The starting design is a helical minibinder of 82 residues that lays its third helix across a strand and neighbouring helices of a bacterial RelE/ParE family toxin, from a type II toxin-antitoxin system. All structures and outcomes here are computed predictions, not laboratory measurements.

Target sequence: MAYRVVVLPSAEADLEKLDAEIRRRVLRRLSWLGDNAAQVVHHQLANMPEDLAGLCRYRVGDYRIVYWIQHQLETMKVYRIQHRSEVYRRL

Starting design: NQQEQQLLDEMNQLAQQVRDVMDAAQRTGDAEEFKRQHRAIAAKAKAVTAKATSKESKERFERMIDVREALAEFRLEVLAKQ

On the binder's third helix, Val67, Leu71 and Phe74 cover a largely hydrophobic stretch that includes the target's Val5, Val7, Leu15 and Leu30. Binder Arg68 pairs with target Glu12 and Glu16, and binder Lys81 with target Asp35. From the first helix, Arg19 also reaches Glu12, while Gln26 rests against the target's Arg4. Each design below modifies the template, meaning the best design so far.

Taken alone, Val78→Gln, on the third helix, is predicted to bind far more tightly than the starting design. Valine makes no lasting contact, whereas glutamine hydrogen-bonds to the backbone of target Val5. The longer amide side chain probably satisfies an exposed polar group on the strand. This design becomes the template.

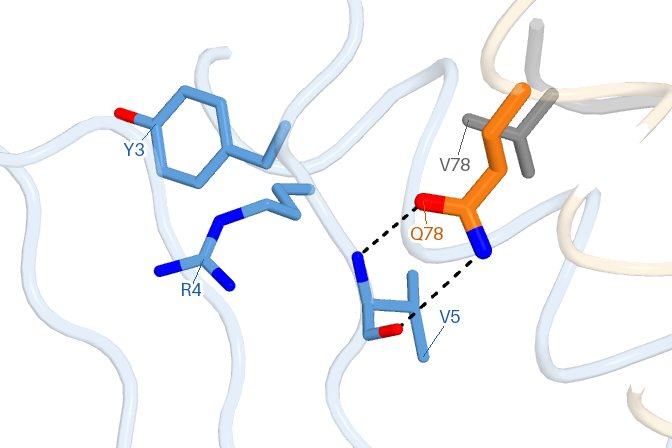
Val78→Gln beside target Tyr3, Arg4 and Val5, with the old side chain in gray, the new in orange and the target in blue. Here and below, any dashes link polar atoms that lie close in one sampled model; only those that persist from model to model count as bonds in the text.

Engineered into the template, Arg75→Tyr tightens predicted binding. Arginine hydrogen-bonds to the backbone of target Val5; tyrosine bonds to that of Val7 instead, and binder Leu71 gains contact with target Leu15. A ring may fit along this strand better than a flexible, charged chain. The change is kept.

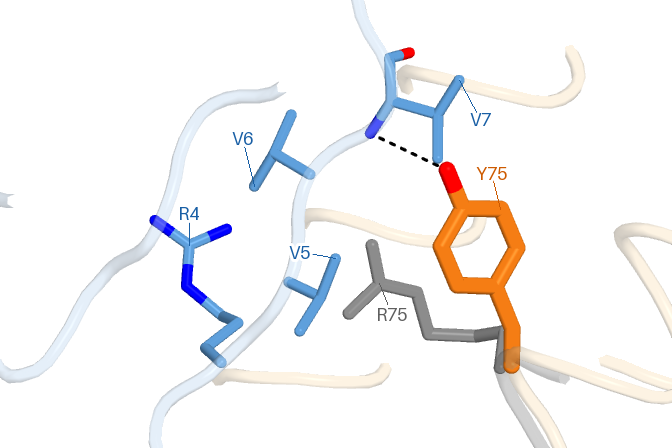
Arg75→Tyr with target residues Arg4 through Val7.

Think of Ala15→Ile, Gln26→Thr and Lys81→Val together as a predicted downgrade to binding. On the first helix, Ile15 loses alanine's faint contact with target Glu12, and Thr26 only grazes target Arg4. Val81 gives up lysine's salt bridge to target Asp35 and hydrogen bond to Ser31. Any of these losses could contribute, and the template stays.

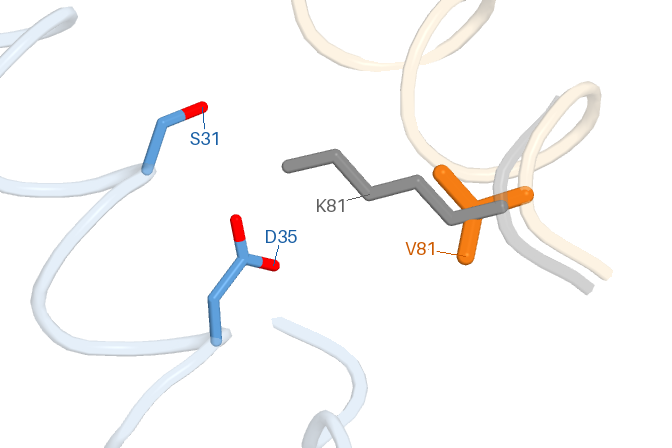
Lys81→Val with target Ser31 and Asp35.

On its own, Leu71→Tyr is expected to bind far less tightly than the template. Leucine nestles among target Val7, Glu12 and Leu15, in the middle of the interface. The tyrosine design cannot be placed reliably on the target, so its contacts are unknown, but the space may be too tight for a rigid ring.

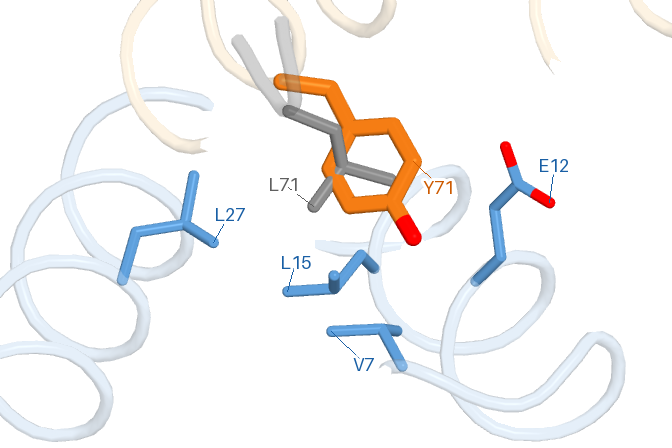
Leu71→Tyr among target Val7, Glu12, Leu15 and Leu27.

Introduced together, Gln3→His, Met22→Arg and Gln26→Phe strengthen predicted binding. All lie on the first helix. Position 3 stays out of contact, Arg22 newly brushes target Val6, Val7 and Glu12, and Phe26 lies against target Arg4 as glutamine does. A ring can pair well with arginine's flat, charged end, though no change can be credited individually. All three enter the template.

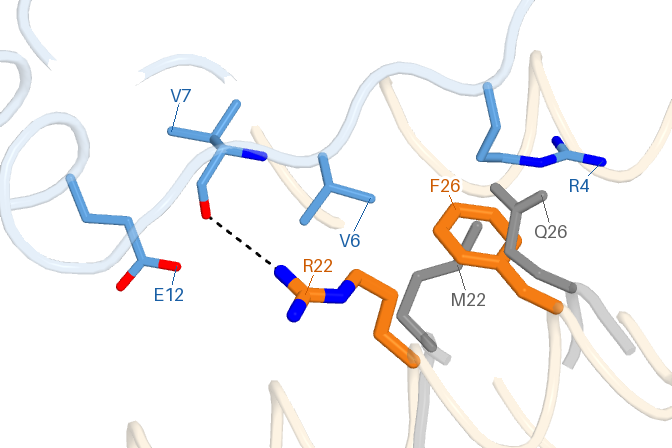
Gln26→Phe and Met22→Arg near target Arg4, Val6, Val7 and Glu12.

Think of Met64→Asn, on the third helix, as neutral for predicted binding. Asparagine keeps methionine's contact with target Glu16 and adds a hydrogen bond, but binder Arg68 loses its salt bridge to Glu16 and its close fit against Glu12. Gain and loss may cancel, and Met64 stays.

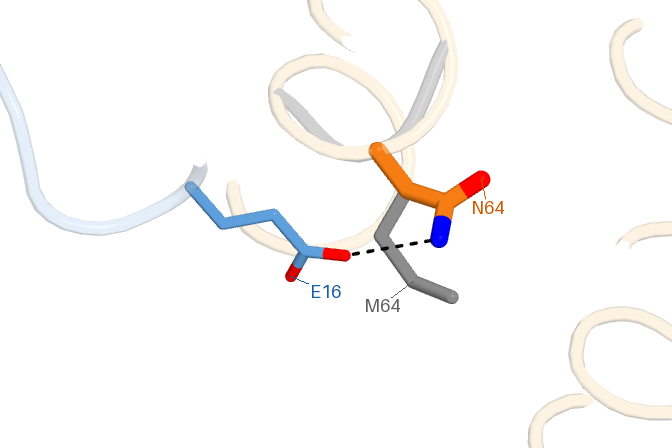
Met64→Asn beside target Glu16.

Taken alone, Val67→Asn is expected to bind about as tightly as the template. Asparagine retains valine's contacts with target Leu15 and Glu16, drops Arg23 and hydrogen-bonds to the backbone of Glu12. Binder Arg63 and Arg68 lose their bonds to Glu16. The site seems to tolerate a small polar residue, but valine remains.

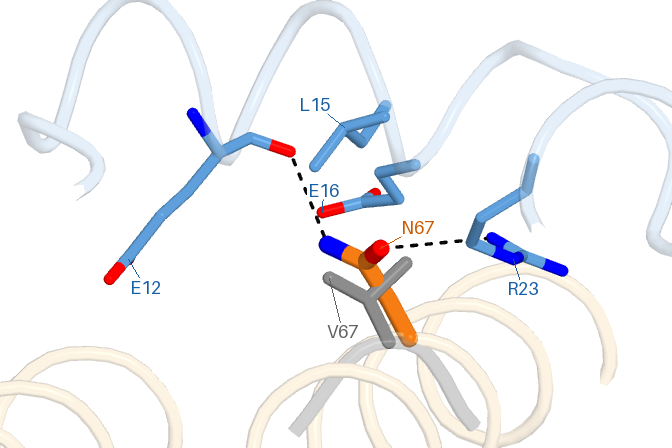
Val67→Asn with target Glu12, Leu15, Glu16 and Arg23.

Built into the template, Arg63→His preserves predicted binding. Arginine reaches from the third helix to hydrogen-bond with the backbone of target Glu16, which the shorter histidine only skims. That bond appears dispensable, and the template is unchanged.

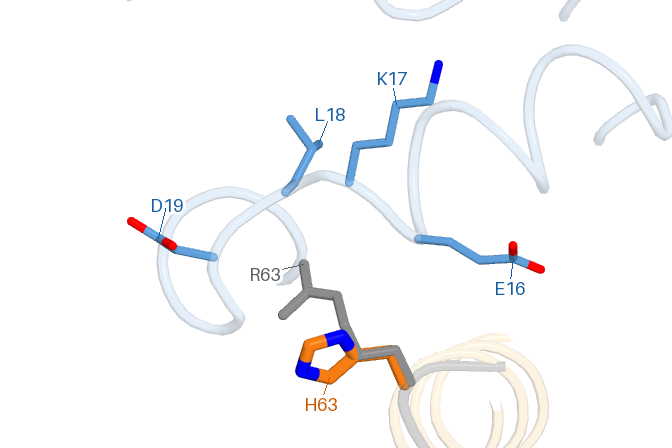
Arg63→His near target Glu16, Lys17, Leu18 and Asp19.

Think of Phe26→Tyr as a neutral change in modelled binding. The ring still meets target Arg4, and the residue adds hydrogen bonds to Arg4 and the Val5 backbone. Meanwhile binder Gln78 leaves Val5 for target Ser31, so the strand may simply be trading partners. Phe26 stays.

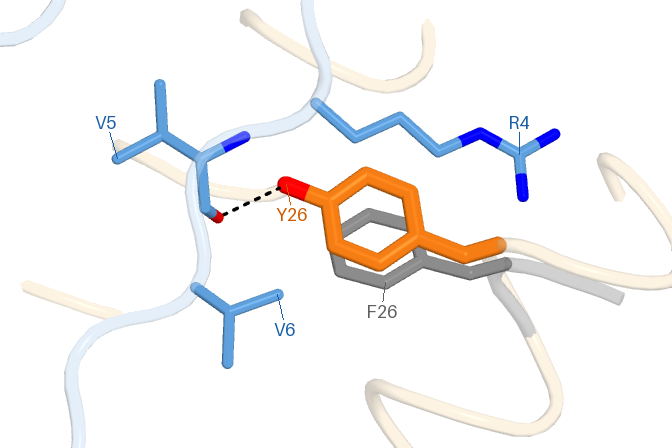
Phe26→Tyr along target Arg4, Val5 and Val6.

By itself, Tyr75→Phe is predicted to bind about as well as the template. Removing the hydroxyl removes the hydrogen bond to the backbone of target Val7, leaving a ring that grazes Arg4, while binder Asp23 gains a salt bridge to Arg4. Tyrosine is retained, but its advantage over arginine may owe more to the ring than to the hydrogen bond.

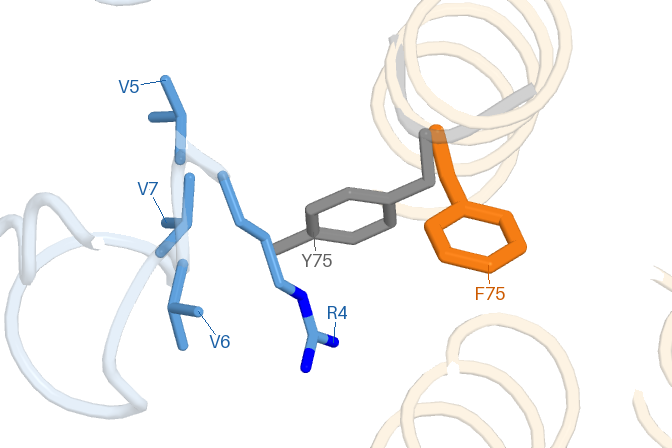
Tyr75→Phe with target residues Arg4 through Val7.

Engineered in together, Leu71→Phe, Tyr75→Phe and Gln78→Leu greatly loosen predicted binding, and no dependable bound structure emerges. Since Phe75 is tolerated alone, suspicion falls on the other two. Phe71 again puts a ring where leucine fits against target Val7 and Leu15, and the Leu78 side chain cannot hydrogen-bond to target Val5. Their effects cannot be separated.

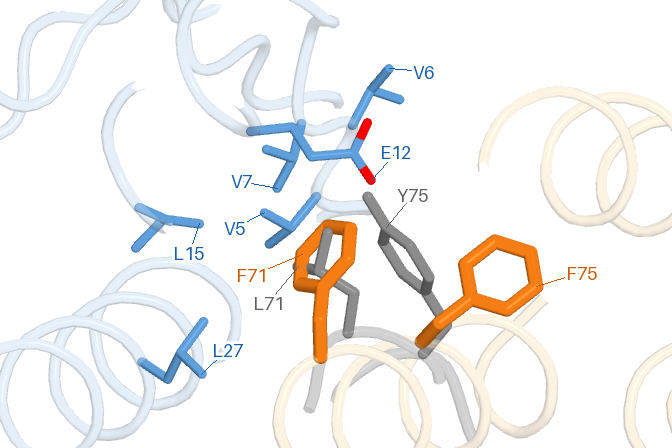
Leu71→Phe and Tyr75→Phe near target Val5, Val7, Glu12 and Leu15.

Think of Arg19→Asn as making little difference to expected binding. Arginine touches target Pro9 and forms a salt bridge with Glu12; asparagine offers a hydrogen bond to Glu12 instead. A neutral polar partner seems sufficient here, although Arg19 stays in the template.

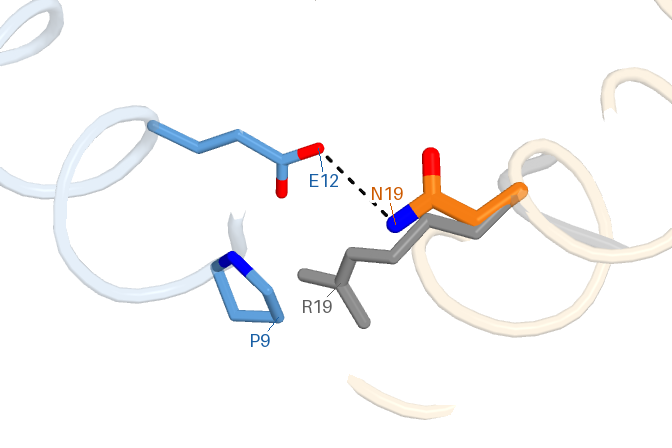
Arg19→Asn with target Pro9 and Glu12.

Taken alone, Ala70→Ile, on the third helix, is modelled as binding about as tightly as the template. Alanine is only just within reach of target Arg23 and Leu27, whereas isoleucine settles against Leu27. The extra hydrophobic contact brings no clear benefit and is not carried forward.

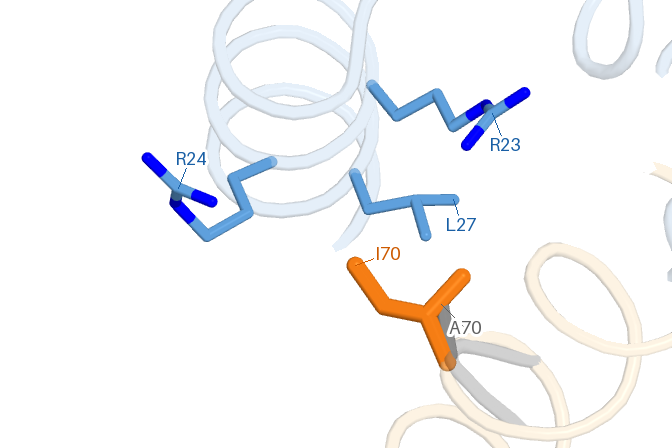
Ala70→Ile beside target Arg23, Arg24 and Leu27.

Combined in the template, Asp66→Tyr, Val67→Trp and Gln78→Trp sharply weaken predicted binding. Tyr66, like aspartate, hardly meets target Arg23. Trp67 adds target Glu12 to valine's contacts, while Trp78 abandons Val5 for Tyr3 and Arg4. Binder Arg63 and Met64 both lose hold of target Glu16, suggesting that the added bulk disturbs how the third helix sits.

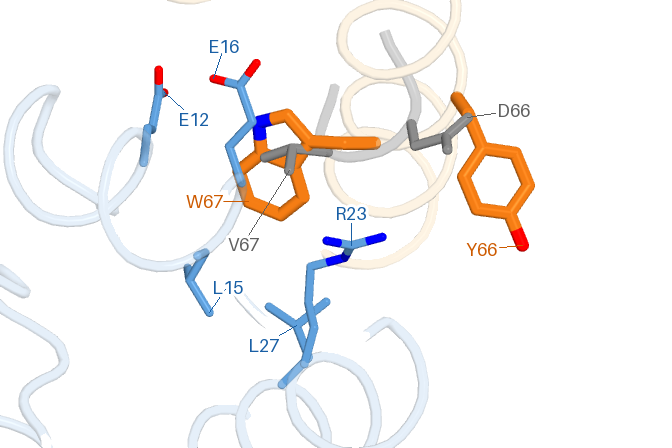
Val67→Trp and Asp66→Tyr near target Glu12, Leu15, Glu16 and Arg23.

Think of Phe26→Glu, Met64→Tyr and Phe74→Ile together as a large predicted downgrade. Glu26 gains a salt bridge to target Arg4, and Tyr64 keeps contact with target Glu16. However, Phe74 spans target Val5, Leu27, Leu30 and Ser31, whereas Ile74 merely brushes Leu27 and Ser31. Uncovering that hydrophobic patch is a plausible cause, though it is not tested separately.

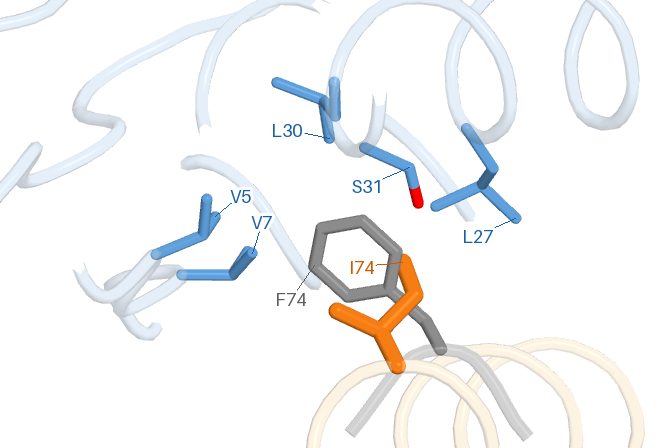
Phe74→Ile with target Val5, Val7, Leu27, Leu30 and Ser31.

On its own, Tyr75→Lys is predicted to bind far more weakly than the template. Lysine leaves the backbone of target Val7 for a salt bridge with Glu12, and binder Arg68 loses its bridges to both Glu12 and Glu16. Because phenylalanine also lacks the Val7 bond yet is tolerated, the likelier causes are the missing ring and competition with Arg68.

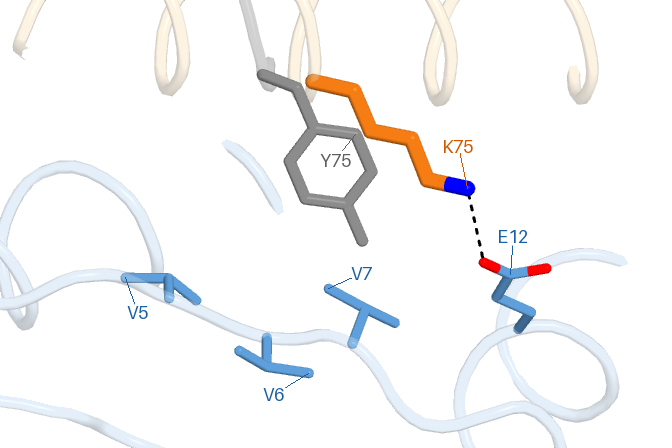
Tyr75→Lys near target Val5, Val6, Val7 and Glu12.

Engineered into the template together, Arg22→Tyr, Phe26→Met and Arg68→Lys loosen predicted binding. Tyr22 hydrogen-bonds to the backbone of target Val5, while binder Tyr75 and Gln78 lose their bonds to the strand. Met26 still touches target Arg4, but Lys68 keeps neither of arginine's salt bridges to target Glu12 and Glu16. Disruption at either the strand or the acidic patch could be responsible.

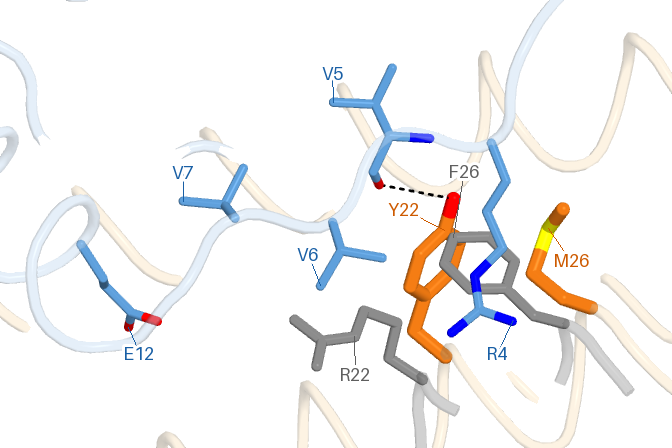
Arg22→Tyr and Phe26→Met near target Arg4, Val5, Val7 and Glu12.

Think of Phe26→His as neutral for computed binding. The smaller ring still lies against target Arg4. Binder Asp23 gains a salt bridge to Arg4, while binder Arg22 comes close to that same positive charge, perhaps offsetting the gain. Phenylalanine stays.

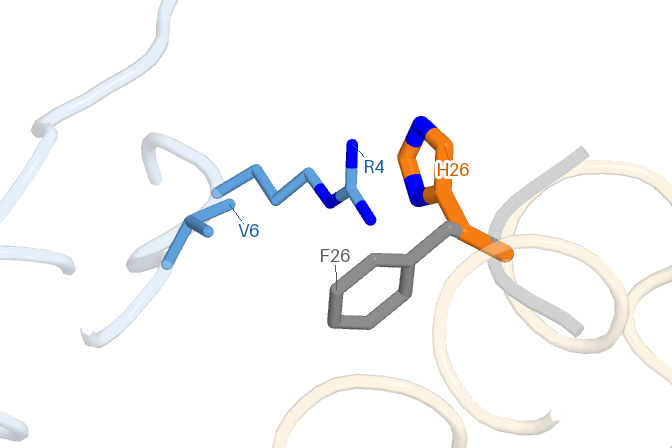
Phe26→His beside target Arg4 and Val6.

The best design overall carries Gln3→His, Met22→Arg, Gln26→Phe, Arg75→Tyr and Val78→Gln. It is predicted to bind far more tightly than the start, and its interface is modelled with confidence.

Final design: NQHEQQLLDEMNQLAQQVRDVRDAAFRTGDAEEFKRQHRAIAAKAKAVTAKATSKESKERFERMIDVREALAEFYLEQLAKQ

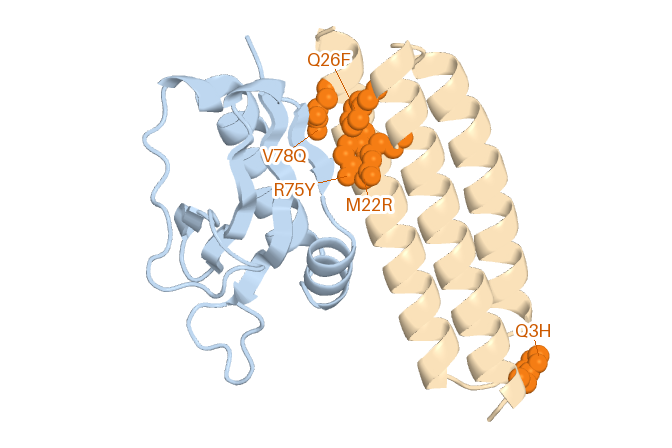
The final complex, with the target in pale blue, the binder in pale orange and side chains that differ from the start as orange spheres.

Against this target, the predictions favor a third helix that fits the hydrophobic patch closely: leucine at binder position 71 and, on less direct evidence, phenylalanine at 74. Along the target's strand they favor glutamine at 78, within reach of the Val5 backbone, and an aromatic ring at 75, with or without a hydroxyl. Phenylalanine, tyrosine and histidine serve about equally at 26, opposite target Arg4.

Arginine at binder position 68 appears worth keeping for target Glu12, though its bridge to Glu16 can be lost without clear cost. Lysine at 81, facing target Asp35, may also help; both are changed only in combinations. Positions 19, 63, 64, 67 and 70 each accept the single substitution tried. The predictions disfavor tyrosine at 71 and lysine at 75, and suggest caution with phenylalanine at 71, bulky residues at 67 and 78, and a smaller side chain at 74. A new hydrogen bond or salt bridge often brings no predicted gain when it displaces an existing one.